# Nanobody edits against a Prunus citrate-binding protein-like target

The nanobody covered a surface of the Prunus citrate-binding protein-like target made mostly of loops, including a stretch of alanine, proline and histidine, with neighbouring strands alongside. All structures and binding effects here came from computation, and none was measured in an experiment.

Target: MINGPDSQIINSSYLLQGYNYSSGVWEFEAYGYVPYGTSSVCIMQVFGASAPHATTLMLRVYNGSLMYYTGPVLVPNIYDKWFKLNVIHDVDAAKLKVFIDGSLKLEADGRGGTSHAFKCGVYAQHNDSFYMESRWKHIQVLRK

Starting nanobody: EVQLVESGGGLVQAGGSLRLSCVASGIIIENYNLAWYRQPPGNERDWVATIHRTKIRYADSVKGRFTVSRDNAKNTLYLQMNSLEPEDTATYYCWDEWDNIWGQGTLVTVSS

Predicted starting complex, target first:
């Protein structure tokens, strides 16, 4: 188990990096918060993939909706409340699961790669909001 | 709106060189995961190269002959193609993987 610091990330294309891993089953667990007005930003990702991809997972916020890349929508409105996020990455099975507040919201295929890391924060996408913020607490990276 | 516009294609003799450009608008090219693909006549699109920040990856078929570079001030991605072979004949596309946006393509014809 690897604990990350609580954080508030404002108007910086900065993602906090977790521990690098290359095999096994890993879990990112944290409470996240996105204030109203933050839009068109990636707030959490699993970095690393086989070319041509750079990431195995991106969770983005578009107008309050938490989305897998540009779709599907996982949660229609996550603004102004703490949510519990669990992301499980089974590297060898090439599978990911995303839970919000204990409910499974996504099952996705892995995208290969030789090294991965969990990251969270704000990372601007096309047409990002003028003000970008996410807050994170109780960050844990777990090997299962 | 994200747009990618390729240019620099044309007719070239085997053994020759070309440099392709992909001008981006609506994104900051330095921060994105971008790729070059090519589509030979009558075939599917094949991956050529990918760039994300400082990491560049190439398909085995083009290693040592093709070089990707980026001019952040001009928001432009380049593909330098050397030692061209007839098998390199294709329409070349740049791709914004994060938004799934393609350019219109630029045709490269390599004659023997």
């Amino acid at each position: 188990m690897i604990n990350g610091p609580d954080s508030q990330i404002i108007n910086s294309s900065y993602l906090l990096q977790g521990y690098n891993y290359s095999s096994g089953v890993w879990e990112f667990e944290a409470y996240g918060y996105v204030p109203y007005g933050t839009s068109s930003v990636c707030i959490m990702q699993v970095f690393g993939a086989s070319a041509p991809h750079a990431t195995t997972l991106m969770l983005r916020v578009y107008n309050g909706s938490l989305m897998y890349y540009t779709g599907p929508v996982l949660v229609p409105n996550i603004y102004d409340k703490w949510f519990k996020l669990n992301v499980i990455h089974d590297v060898d099975a090439a599978k990911l699961k995303v839970f919000i507040d204990g409910s499974l919201k996504l099952e996705a295929d892995g995208r290969g790669g030789t090294s991965h890391a969990f990251k969270c924060g704000v990372y601007a996408q096309h047409n990002d909001s003028f003000y970008m913020e996410s807050r994170w607490k109780h960050i844990q990276v777990l090997r299962k | 709106e994200v747009q990618l516009v390729e240019s620099g294609g044309g007719l070239v003799q085997a053994g020759g060189s070309l440099r392709l450009s992909c001008v981006a608008s609506g994104i900051i090219i330095e921060n994105y995961n971008l790729a070059w693909y090519r589509q030979p006549p009558g075939n599917e699109r094949d991956w050529v190269a990918t760039i994300h920040r400082t990491k560049i990856r190439y398909a085995d078929s083009v290693k040592g002959r093709f070089t990707v570079s980026r001019d952040n001030a001009k928001n432009t991605l380049y593909l330098q193609m050397n030692s061209l072979e007839p098998e390199d004949t294709a329409t070349y596309y740049c791709w914004d993987e994060w938004d799934n946006i393609w350019g219109q393509g630029t045709l490269v014809t390599v004659s023997s």

Numbering runs sequentially along each chain, without an antibody scheme. Each variant was built on and compared with the working design, the best one up to that point. In the starting model, the nanobody's framework and CDRs surrounded target A51 to A54, while CDR1, CDR2 and CDR3 also reached target Y123.

## W98F

W98F, in CDR3, was predicted to bind more weakly and was dropped. The tryptophan had packed against target M58 and Y123, with a backbone hydrogen bond to target R60. The variant could not be placed reliably, so the smaller ring's contacts were unknown.

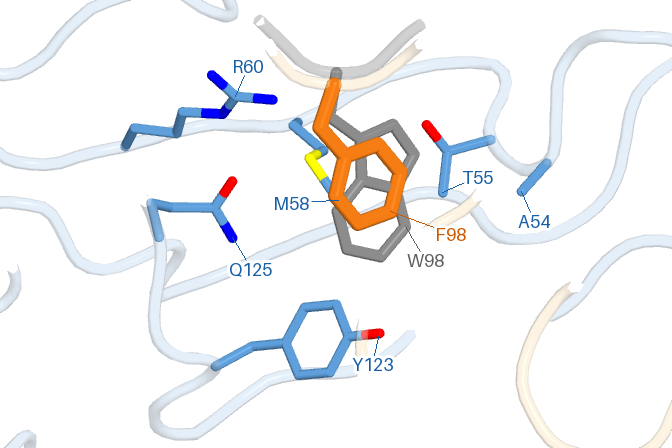
W98F near target M58, R60 and Y123, with the old side chain in gray, the new one in orange and target residues in blue. These views use one predicted model apiece and draw its polar contacts as dashes; the text counts only contacts that most of the models share.

## D99G

The CDR3 edit D99G gave a large predicted loss and was discarded. The aspartate had only grazed target R60 and H126, and no dependable model of the variant emerged. Glycine may have loosened the loop or removed a useful charge.

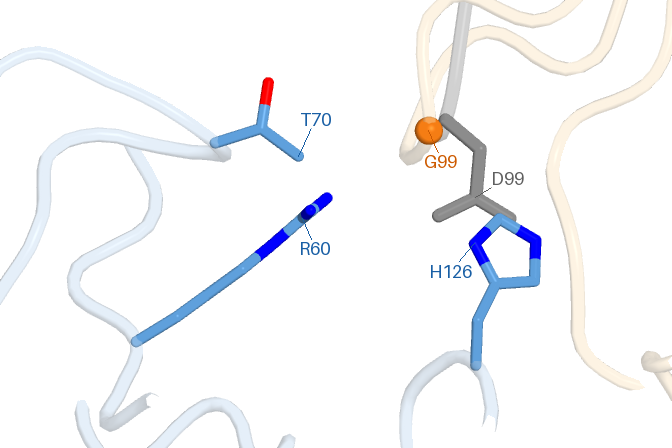
D99G beside target R60, T70 and H126.

## N31L

With N31L in CDR1, the modelled interface improved, and this became the working design. Leucine kept the backbone hydrogen bond to target Y123 and added packing against that residue, which plausibly suited a nonpolar side chain. The gain came despite lost contacts between binder W47 and target P52, and between binder W98 and target R60.

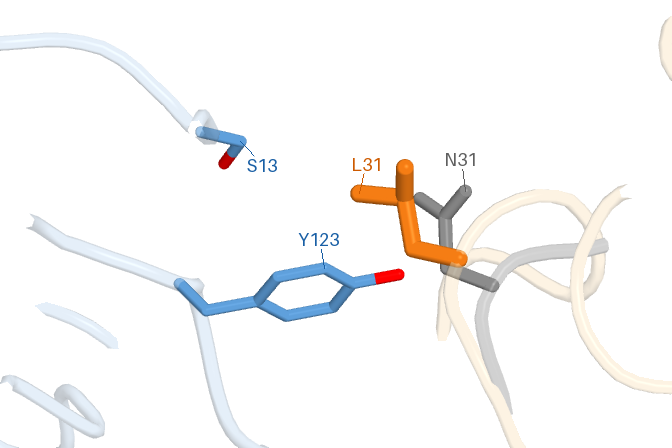
N31L with target S13 and Y123.

## I27L

I27L, also in CDR1, was predicted to bind much worse and was not kept. The isoleucine had made only marginal contact with target H126, and the variant's placement was uncertain. The contacts did not explain so large an effect from moving a side-chain branch.

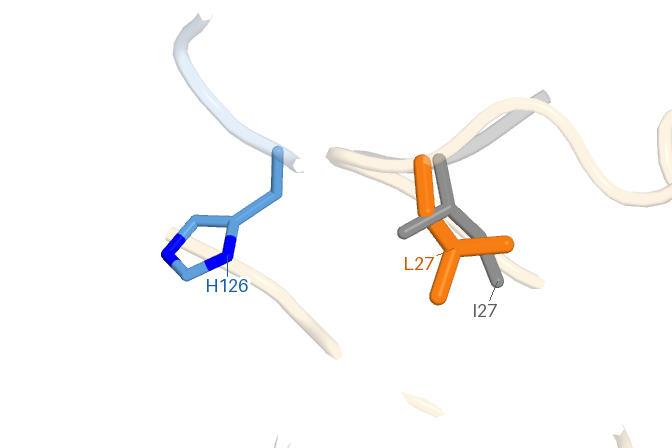
I27L next to target H126.

## Y32F

The predicted effect of Y32F in CDR1 was strongly positive, and it joined N31L in the working design. Removing the hydroxyl cost a hydrogen bond to the backbone of target H126, but the ring still packed on target Q125. Elsewhere, binder W98 gained packing and a hydrogen bond with target T55, and binder W47 returned to target P52, although binder V2 left target H126. The plain ring may have let the interface settle more favorably.

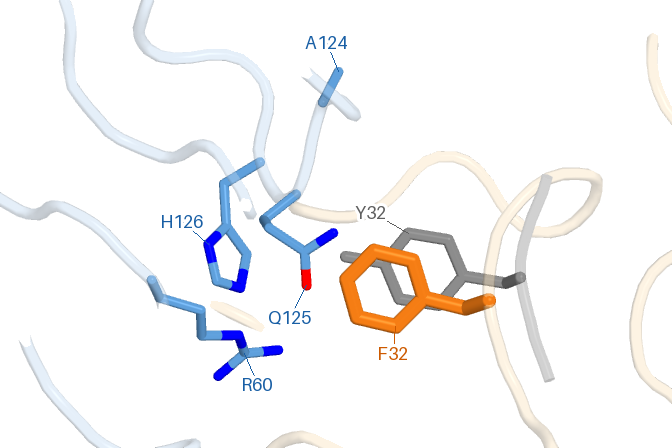
Y32F among target R60, A124, Q125 and H126.

## I28K, E97D and W98F

Together, I28K in CDR1 and E97D and W98F in CDR3 were predicted to bind more tightly, and all three were carried forward. Lysine hydrogen-bonded to target N127, which isoleucine had hardly reached. The shorter aspartate kept glutamate's contacts with target H53 and its salt bridge to target R111, adding a hydrogen bond to the target A54 backbone. Phenylalanine gave up tryptophan's hydrogen bonds and its packing on target Y69 and Y123, resting on target A54, T55, M58 and A124.

Binder V2, G26 and I27 also engaged target H126 and N127, while binder D99 lost a salt bridge to target R60. No single edit could take the credit. W98F alone had been a predicted loss earlier, so either its effect depended on context or the other edits outweighed it.

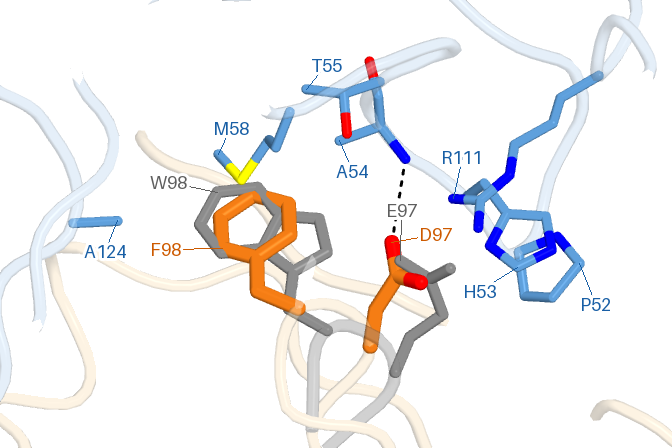
W98F and E97D with target H53, A54, T55, M58, R111 and A124.

## L31I

L31I in CDR1 left predicted binding essentially unchanged, so leucine stayed. By then the leucine packed on target Q125, and isoleucine touched both Q125 and A124. The position appeared to accept either nonpolar shape.

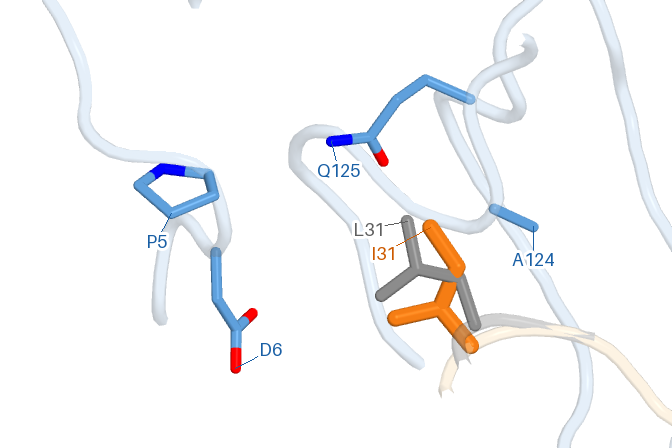
L31I near target A124 and Q125.

## F32H

The modelled interface deteriorated sharply with F32H in CDR1, and the edit was rejected. Histidine traded packing across target A124, Q125 and H126 for a hydrogen bond to the Q125 backbone. Binder I27 and K28 also lost their contacts with that loop, though CDR3 regained bonds to target R60. As with tyrosine, a polar ring seemed less suitable here than a purely hydrophobic one.

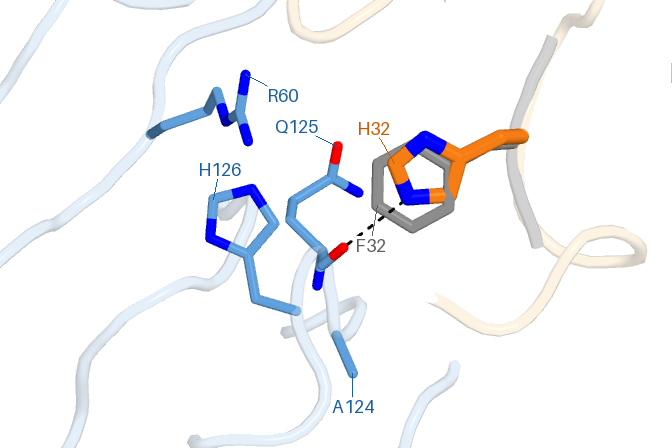
F32H beside target A124, Q125 and H126.

## N33H

N33H in CDR1 produced a large predicted loss and was set aside. Histidine kept asparagine's hydrogen bond to the target P52 backbone and its packing on target A54, and added target H53. However, binder T50 lost its own bond to P52, and binder H52 left target F47. The larger ring may have crowded its neighbours.

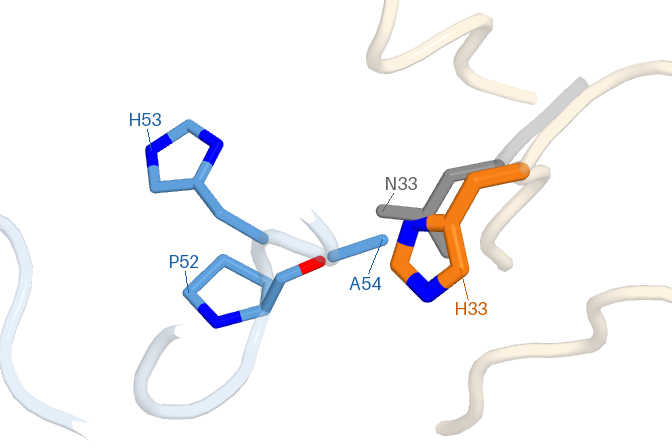
N33H against target P52, H53 and A54.

## F98L

The CDR3 variant F98L was predicted to bind far more weakly, so phenylalanine remained. Leucine retained only target M58, losing target A54, T55 and A124, and binder D97 lost its salt bridge to target R111. A smaller, nonaromatic side chain probably could not span this patch.

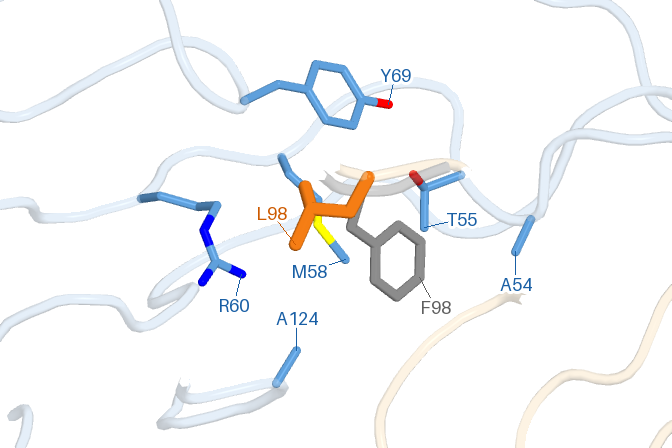
F98L with target A54, T55, M58 and A124.

## N33F

For N33F in CDR1, the predicted effect was strongly negative, and the working design stood. No trustworthy complex was obtained. Phenylalanine is bulky and cannot supply a side-chain hydrogen bond to the target P52 backbone, either of which could have contributed.

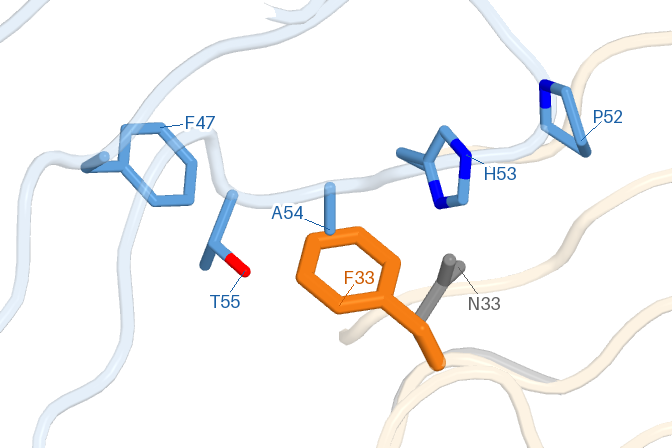
N33F, laid onto the earlier design's pose, near target P52, H53 and A54.

## G26S

G26S in CDR1 was predicted to bind much worse and was dropped. The backbone hydrogen bond to target N127 survived, but binder K28, T50 and D97 lost polar contacts with target N127, P52 and R111, respectively. Glycine may have allowed a loop shape that serine disfavored.

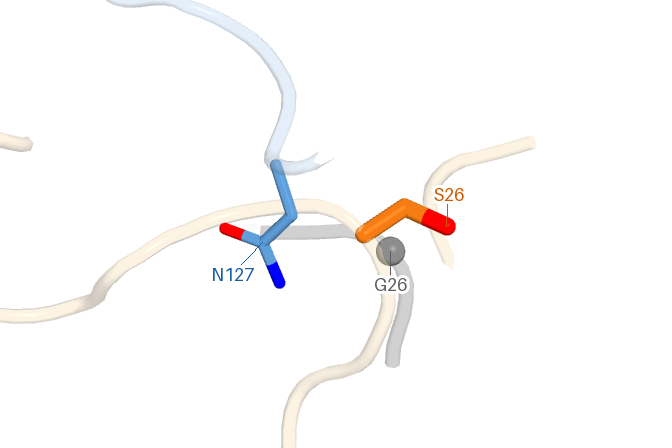
G26S next to target N127.

## F98Y

With F98Y in CDR3, the modelled interface deteriorated greatly, and the edit was not adopted. Of phenylalanine's packing partners, tyrosine kept only target M58, and binder G26, I27 and K28 let go of target H126 and N127. The added hydroxyl may have fitted poorly and displaced the ring.

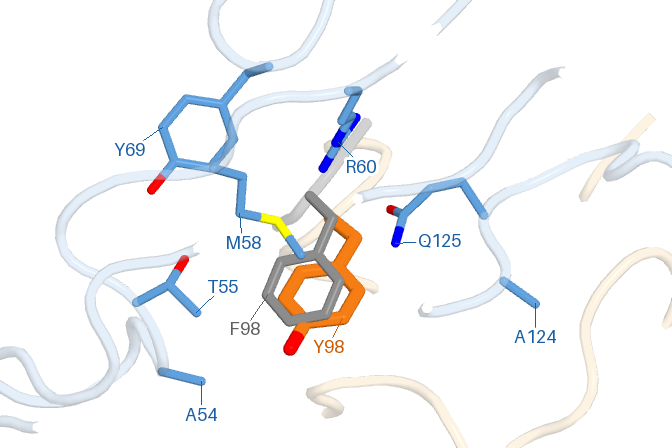
F98Y among target A54, T55, M58 and A124.

## I27Y

I27Y in CDR1 brought a large predicted loss, and isoleucine was retained. Both side chains packed on target H126, but with tyrosine, binder G26 and K28 lost their hydrogen bonds to target N127. New CDR3 bonds to target H126 and R60 did not compensate. Taken with I27L, this suggested that isoleucine's particular shape supported the loop.

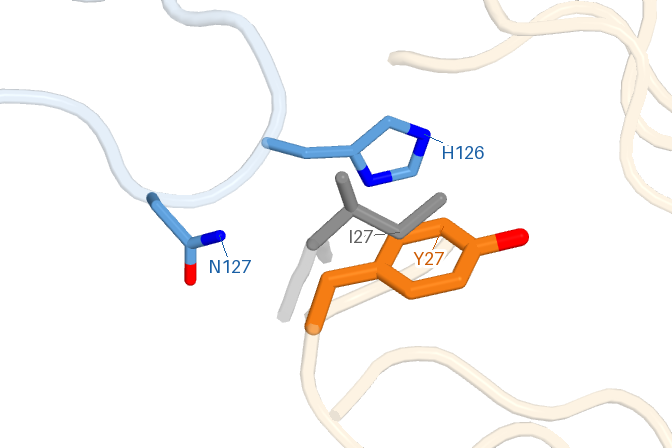
I27Y beside target H126 and N127.

## I27S, N33M and T50I

Combining I27S and N33M in CDR1 with T50I in CDR2 was predicted to bind far more weakly, and none was kept. Serine added a hydrogen bond to target H126. Methionine and isoleucine packed on the target's A51 to A54 stretch but gave up the hydrogen bonds that asparagine and threonine had made to its P52 backbone, although binder H52 picked one up. Binder G26 and K28 again lost target N127. The edits' separate effects could not be resolved.

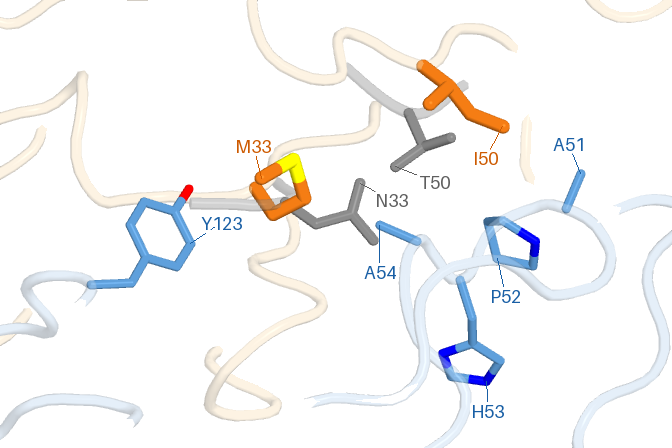
N33M and T50I around target A51, P52, H53 and A54.

## What the predictions favored

The best design carried I28K, N31L, Y32F, E97D and W98F. It was predicted to bind far better than the start, with a confidently modelled interface.

Final nanobody: EVQLVESGGGLVQAGGSLRLSCVASGIKIELFNLAWYRQPPGNERDWVATIHRTKIRYADSVKGRFTVSRDNAKNTLYLQMNSLEPEDTATYYCWDDFDNIWGQGTLVTVSS

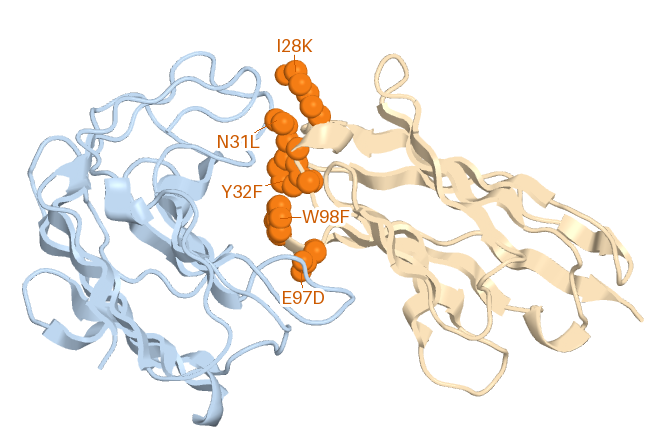
The final complex, with the target in pale blue, the binder in pale orange and side chains that differ from the start as orange spheres.

Around target P52, the predictions favored a compact polar residue, binder N33. Binder T50 and R57 also bonded to that loop's backbone, and binder Y37, W47 and W95 supplied aromatic packing, though none of these five was edited alone. Binder D97 offered an acid to target H53 and R111, and F98 a plain aromatic ring across target A54, T55, M58 and A124.

Along target A124 to N127, the predictions favored binder G26, I27, leucine or isoleucine at 31, and F32, with K28 as a hydrogen-bond donor and D99 retained. They argued against rings at binder position 33, polar rings at 32, leucine or tyrosine at 27 and 98, serine at 26 and glycine at 99.